# Side-chain replacements in a nanobody designed against a RusA endonuclease

The target is a RusA family crossover junction endodeoxyribonuclease from Nocardiaceae.

Target sequence: MIQFFVAGHVGPQGSKSYKGHRGGKPVLVESSGRVKPWRAAVVAEALRHAGELLTGPVGVHAEFILPRPKSASAKAVISAARQIGDTDKLCRSTLDALSNVIYRDDCQVVDLRASKRVALPGETPGAHITITTVTEGASQ

Starting nanobody, numbered sequentially along the chain: EVQLVESGGGLVQPGRSLTLSCAASGFTIRGEFVGWYRQAPGKQRELVAAIPGDGILYADSVKGRFTISRDNAKNSIYLQMNSLRPEDTALYYCAALPRSKIHPYWGQGTQVTVSS

A model of the two together, with the target as the first chain:
């Protein structure tokens, strides 16, 4: 079991913006400027916990903690931050970043559990990440 | 065999500059994750700067003062450290995570001491 926290502002991956044409092909860019810095933060933290790559099936649990809006009350209920993106897109950026650091390919992820919430007062935004090996049988 | 060898550390006065070098052998650094980490006494190892493929990441404490670069022809990674402060005192490690290998590689470290 590998557990760590990645501090930062998670970026949703897969939301593309059209930026015109180049050489007759559409130019599509990642809509969120947070994806690259988030993926870099995930790699940098995961590297501290990396050993040999996991080669079998894995489970991943991610709890995304989003920055608290300044206007939010101390009792603010967890809500979907419209500007942060969907939970599956937060997973995409995070799982892709773990590829070739913790496991070879995210196709190894057979169990994915994820949630997002707004940070409590004083809580550092980021993600709690847990990776577990999934054992189908002994000595296969 | 993969090796990372750091050099360029030393004792310097606050406000001065140093350049750290890391020579890589046993793999080609082009396109690979490479970075610099540091560990001060009694603290956890922390990121300083990294090139994770398609960008550059700096720790907030070093932005504007430090510059990471790579020279693919020399298979080497550099850390230019300007405006050094006493809190930059640490053992500095070069790190790489080659996609062709199954684990990360670390150098032995080079000491940087910033003191009056």
């Amino acid at each position: 079991m590998i557990q760590f926290f990645v501090a930062g502002h998670v970026g949703p991956q897969g939301s593309k913006s059209y930026k015109g044409h180049r050489g007759g092909k559409p130019v599509l860019v990642e809509s969120s400027g947070r994806v690259k810095p988030w993926r870099a933060a995930v790699v940098a933290e995961a590297l501290r916990h990396a050993g040999e790559l996991l080669t079998g099936p894995v489970g991943v649990h991610a709890e995304f903690i989003l920055p608290r809006p300044k206007s939010a009350s101390a009792k603010a209920v967890i809500s979907a931050a419209r500007q942060i993106g969907d939970t599956d897109k937060l997973c995409r950026s995070t799982l892709d970043a773990l590829s070739n650091v913790i496991y070879r390919d995210d196709c190894q992820v057979v169990d994915l559990r994820a949630s997002k919430r707004v940070a409590l007062p004083g809580e550092t935004p980021g993600a709690h990440i847990t990776i577990t090996t999934v054992t189908e049988g002994a000595s296969q | 065999e993969v090796q990372l060898v750091e050099s360029g550390g030393g004792l310097v006065q606050p406000g001065r500059s140093l350049t750290l070098s890391c020579a890589a052998s046993g793999f080609t650094i082009r396109g690979e994750f490479v970075g610099w980490y540091r560990q001060a006494p009694g603290k956890q190892r922390e990121l300083v700067a990294a090139i994770p493929g398609d960008g550059i990441l700096y720790a907030d404490s070093v932005k504007g003062r430090f510059t990471i670069s790579r020279d693919n022809a020399k298979n080497s990674i550099y850390l230019q450290m300007n405006s050094l402060r006493p809190e930059d005192t640490a053992l500095y490690y070069c790190a790489a995570l080659p996609r062709s290998k199954i684990h990360p590689y670390w150098g032995q470290g080079t000491q940087v001491t910033v003191s009056s």

All structures and binding effects described here come from calculation, not experiment.

## L57Y

The first mutant puts tyrosine in place of L57, a CDR2 residue that rests against target A40. The replacement is predicted to be harmful, and the starting design remains the baseline. The mutant cannot be placed on the target with confidence, so its contacts are unknown. One possibility is that an aromatic ring is too bulky to lie against the helix where leucine fits.

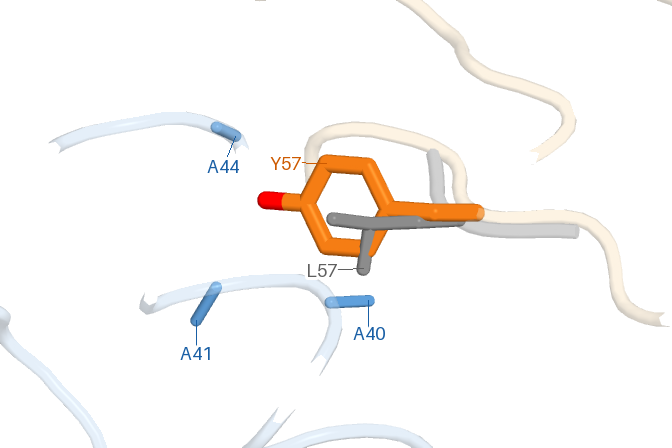
L57Y near target A40, A41 and A44, with the mutant overlaid on the earlier pose, the old side chain in gray, the new one in orange and target residues in blue. Each close-up shows one of several predicted models, with close polar atoms joined by dashes; some don't hold up in repeat predictions, and the text doesn't count them.

## I102K

In CDR3, I102 lies against target E52 and shares a main-chain hydrogen bond with target L53. Replacing it with lysine brings a large predicted gain, and I102K becomes the baseline.

K102 gives up those contacts and settles against target N100, while nanobody R45, in the framework, acquires a hydrogen bond to the backbone of target L47. The change at this separate site suggests that the nanobody sits somewhat differently. Isoleucine branches at its β-carbon, which restricts the main chain, and the flexible lysine may allow a better overall fit.

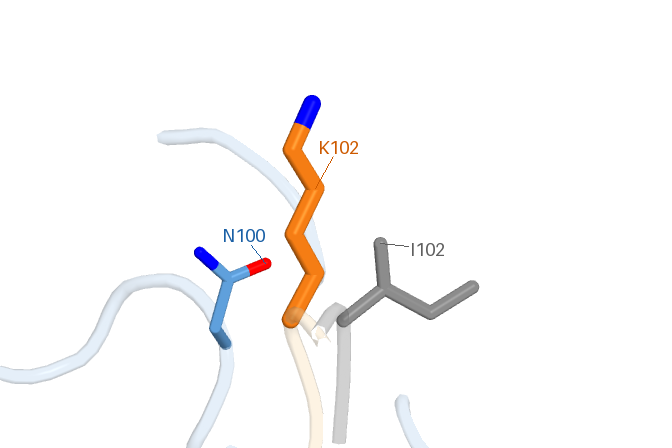
I102K beside target N100, with the earlier nanobody overlaid on the new pose.

## T28S/P52E

This mutant changes both T28 in CDR1, which has no lasting contact with the target, and P52 in CDR2, which sits against target A40. The result is a predicted loss, so neither replacement is kept.

Nanobody E52 only grazes target A40. Nanobody L57 picks up target A41, but R45 loses its hydrogen bond to the backbone of target L47. A charged glutamate plausibly covers an alanine less well than the compact proline ring does, although this mutant cannot separate the two replacements.

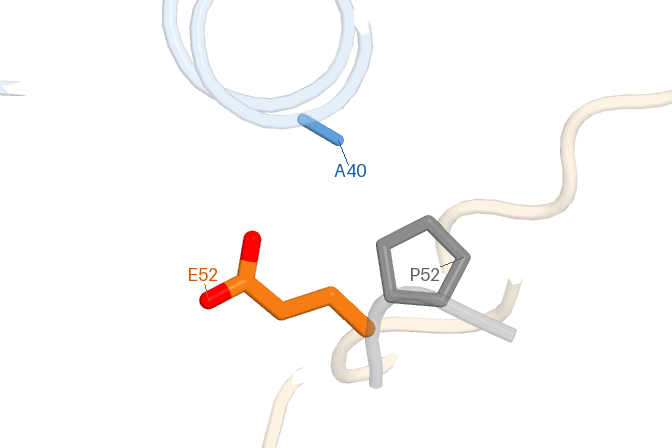
The P52E replacement next to target A40.

## L57Y

Tyrosine is now tried at position 57 of the I102K baseline, where leucine lightly brushes target A40, A41 and A44. The predicted loss is large, and leucine stays. Y57 finds no stable contact with the target. Alanines present a shallow surface close to the helix backbone, which may offer no recess for a rigid ring.

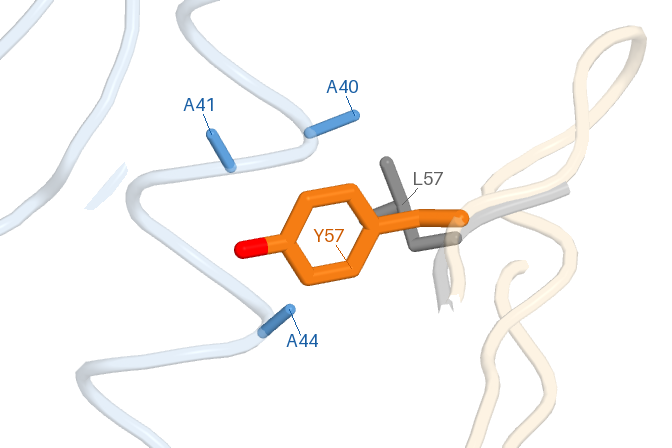
L57Y alongside target A40, A41 and A44.

## H103R

Arginine replaces H103, a CDR3 residue in marginal contact with target L53 and N100. This is predicted to be helpful, and the baseline becomes I102K/H103R. R103 touches the same residues just as lightly, so the contacts do not explain the gain. A longer, positively charged side chain may simply suit this edge of the interface.

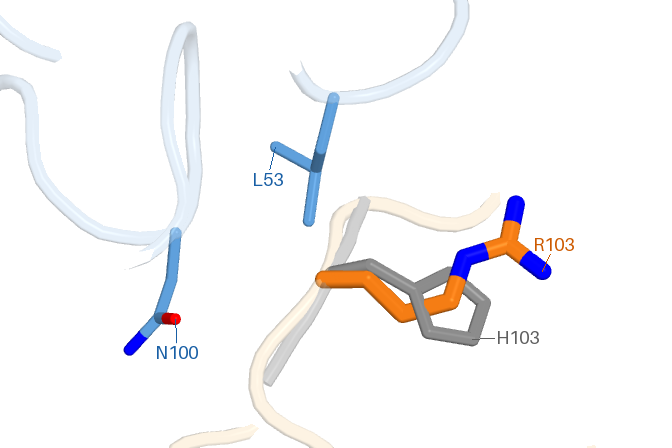
H103R with target L53 and N100.

## V34M/P104A

V34 in CDR1 makes no persistent contact with the target, whereas P104 in CDR3 leans on target L47. Changing them to methionine and alanine, respectively, is predicted to be harmless, but offers no advantage and is not carried forward.

M34 also stays clear of the target, and A104 makes only glancing contact with target L47 and N100. A small residue seems tolerable at position 104, although effects of the two replacements could be cancelling.

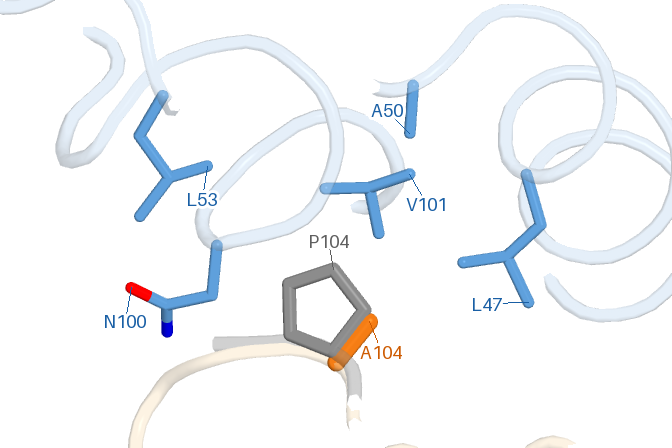
P104A among target L47, A50, L53, N100 and V101.

## F33K/L57Y

Here lysine replaces F33 in CDR1, which covers target V43, A44 and L47, and tyrosine replaces L57, which skims target A40, A41 and A44. Together they are predicted to be very harmful, and the baseline is unchanged.

No reliable binding geometry emerges for this mutant. Exchanging a phenyl ring for a charge over a nonpolar patch is likely to be costly, but L57Y is unfavorable by itself, so the share due to F33K is unknown.

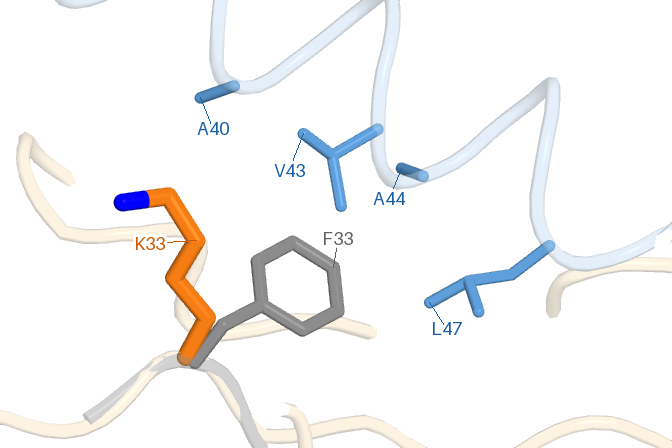
F33K near target A40, V43, A44 and L47, with the mutant superimposed on the earlier pose.

## P52E

Nanobody P52, still resting on target A40, is now the only residue replaced. Glutamate gives a predicted loss, and the baseline keeps proline.

Nanobody E52 forms a salt bridge with target R39, and nanobody F33, Y37 and L57 gain contact with target A40, A44 and A41, respectively. As in T28S/P52E, however, nanobody R45 loses its hydrogen bond to the backbone of target L47. Exposed salt bridges often contribute little, because both partners are already well solvated, and this one may not repay the loss of that bond and of the proline contact.

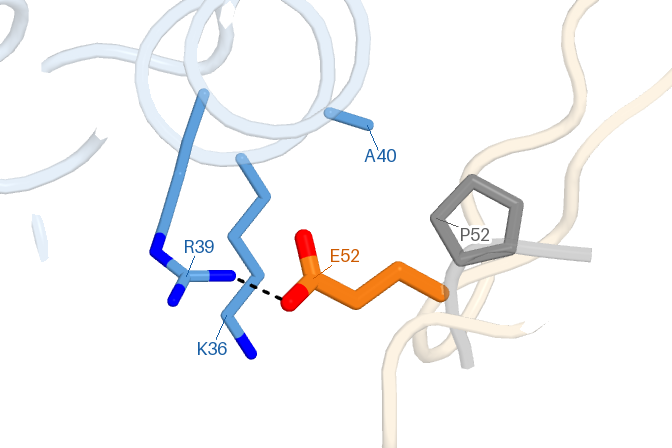
P52E with target K36, R39 and A40.

## V34M

Methionine alone is introduced at V34, which does not engage the target. Predicted binding is essentially unchanged, and valine is retained. M34 makes no lasting contact either. Its neutrality suggests that P104A was also close to neutral in the earlier pair.

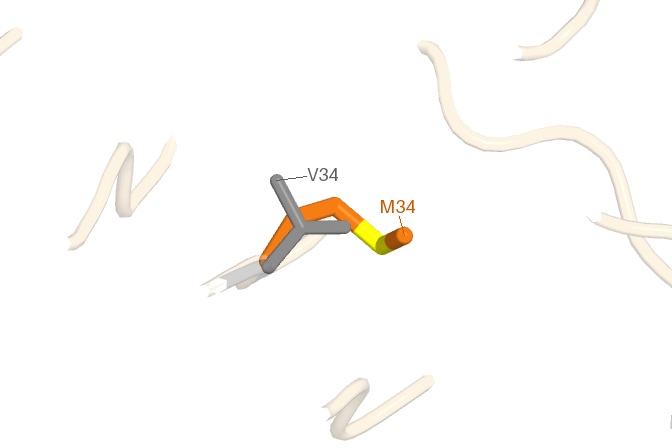
V34M, with no target residue near enough to show.

## L97M

L97 in CDR3 spans target V43, on the helix, and target V101, in a loop. Methionine at this position is predicted to be harmful and is not adopted.

M97 keeps target V101 and reaches target L47 and N100, but leaves V43. Nanobody Q44 also gains a hydrogen bond to target H49. Added contacts need not mean a better fit: branched leucine may fill the space between the valines more snugly, and it has less flexibility to lose on binding.

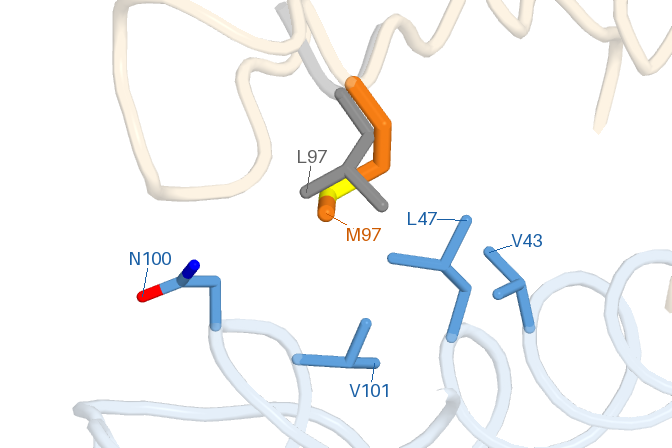
L97M amid target V43, L47, N100 and V101.

## K102T

Threonine takes the place of K102, which lies along target N100. A large predicted loss follows, so lysine stays.

T102 hydrogen-bonds to target E52, presses against target L53 and restores the main-chain bond to L53 seen with isoleucine. Nanobody Y37, L97 and R103 gain contact with target A44, L47 and E52, respectively, but R45 again loses its bond to the backbone of target L47. Threonine and isoleucine differ in polarity yet share β-branching, which supports the inference that this shape holds CDR3 in a less favorable arrangement.

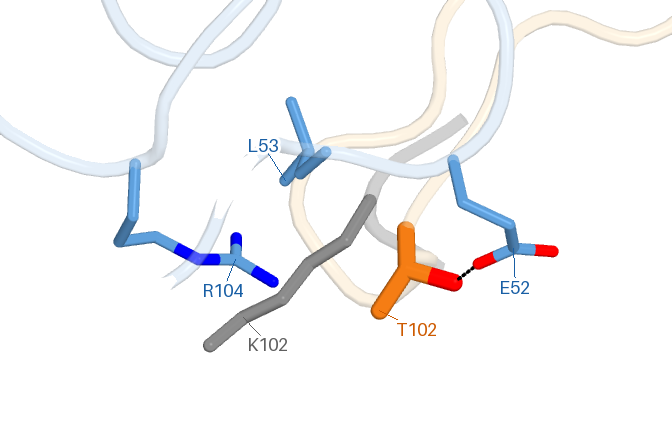
K102T near target E52, L53 and R104, with the earlier nanobody superimposed on the new pose.

## P52E/G55I

Both replacements fall in CDR2, where P52 contacts target A40 and G55 has no steady partner on the target. The pair yields a predicted gain, and both join the baseline.

I55 reaches target P37, while nanobody E52 only brushes target A40. Nanobody Y37 adds contact with target A44, and R45 keeps its bond to the backbone of target L47. Since P52E alone is predicted to harm the same baseline, the gain can be assigned to adding G55I, probably because isoleucine covers a nonpolar proline ring that glycine cannot reach. Whether I55 would do better still with proline at position 52 is untested.

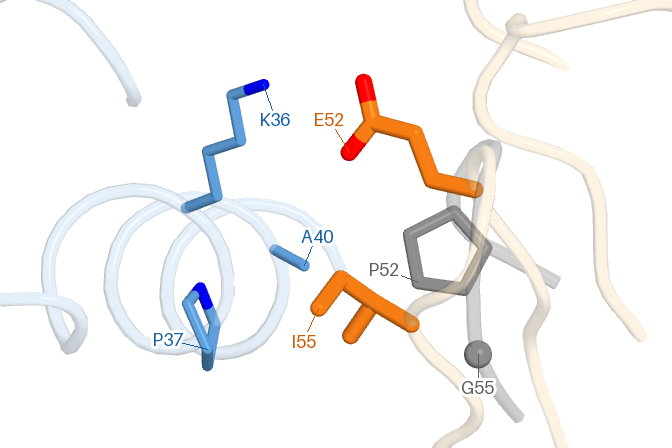
G55I and P52E beside target K36, P37 and A40.

## L57Y

Within the altered CDR2, L57 sits against target A40 and is again exchanged for tyrosine. The replacement is predicted to be harmful, leaving the baseline as it is.

Y57 makes only faint contact with target A40 and A41. Nanobody R45 gains packing against target R48, but nanobody Y37 loses its packing against target A44. As before, the ring seems a poor match for this shallow stretch of helix.

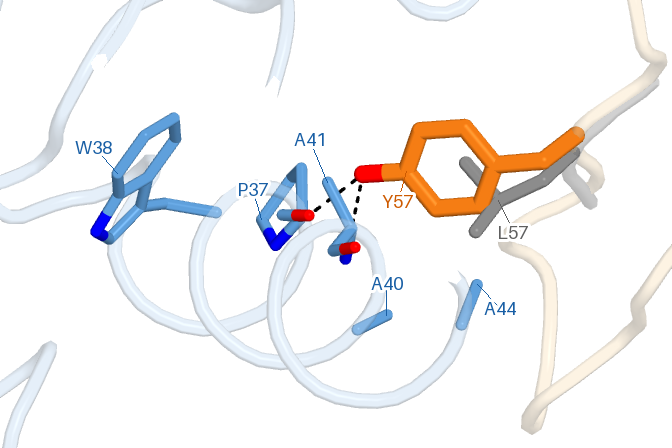
L57Y with target P37, W38, A40, A41 and A44.

## P104L

Leucine replaces nanobody P104, which rests on target L47. The outcome is a predicted loss, and proline is kept.

L104 still contacts target L47, and nanobody Q44 gains a hydrogen bond to target H49, but K102 parts from target N100. Because alanine appears to be tolerated here, the extra bulk of leucine is a likelier cause than removal of the proline ring.

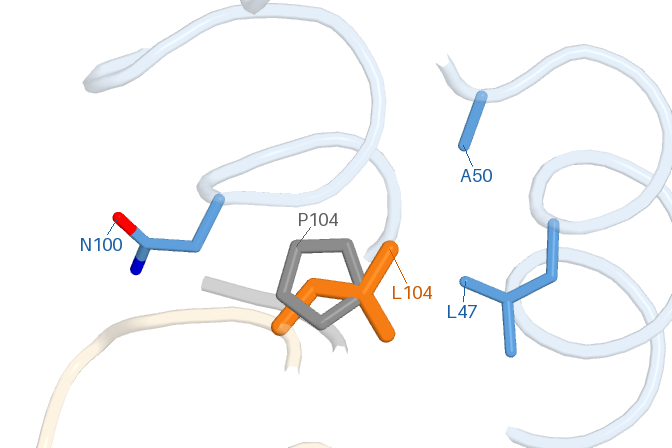
P104L next to target L47, A50 and N100.

## R30S

R30 in CDR1, which has no sustained contact with the target, is shortened to serine. The change is predicted to be harmless but brings no gain, so the baseline keeps arginine. S30 likewise has no partner, consistent with a position outside the interface.

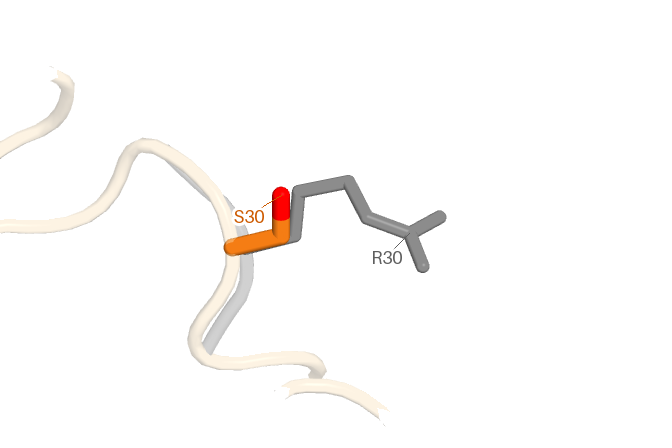
R30S, with no target residue close enough to appear.

## The resulting design

The best design of the series is P52E/G55I/I102K/H103R, with a confidently modelled interface and a large predicted gain over the start.

Its sequence: EVQLVESGGGLVQPGRSLTLSCAASGFTIRGEFVGWYRQAPGKQRELVAAIEGDIILYADSVKGRFTISRDNAKNSIYLQMNSLRPEDTALYYCAALPRSKKRPYWGQGTQVTVSS

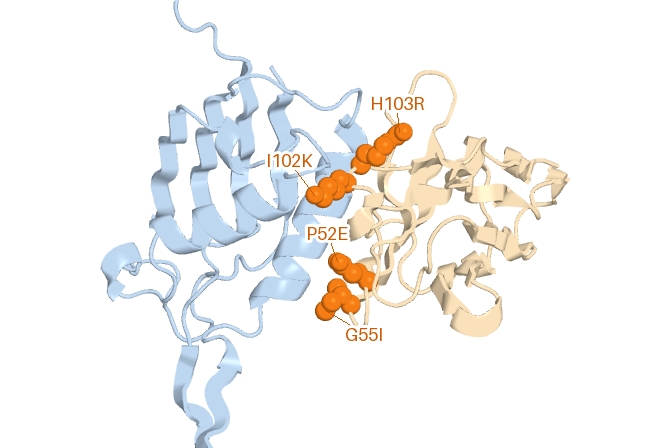
The whole final complex, with the target in pale blue, the nanobody in pale orange and side chains that differ from the start as orange spheres.

## What the target asks of a binder

The predictions favor well-fitted nonpolar side chains along the target helix bearing P37, A40, V43, A44 and L47. Nanobody I55 covers target P37, L57 meets A40, F33 spreads over V43, A44 and L47, and L97 links V43 to the loop residues N100 and V101. The nanobody framework extends this surface, its L47 lying on target A44 and its Y37 and W106 on target L47. It also supplies polar anchors: Y37 hydrogen-bonds to the target backbone at A44, and R45 at L47, R48 and A50.

In CDR3, the predictions favor long, flexible, positively charged residues at 102 and 103, with K102 against target N100, and a compact residue at 104. Nanobody positions 30 and 34 are indifferent to the replacements tried, and glutamate at 52 is supported only in company with I55.

They disfavor tyrosine at 57, methionine at 97, β-branched residues at 102, leucine at 104 and, less certainly, lysine at 33. A new salt bridge or hydrogen bond does not ensure a predicted gain, particularly when nanobody R45 loses its hold on the backbone of target L47 in exchange.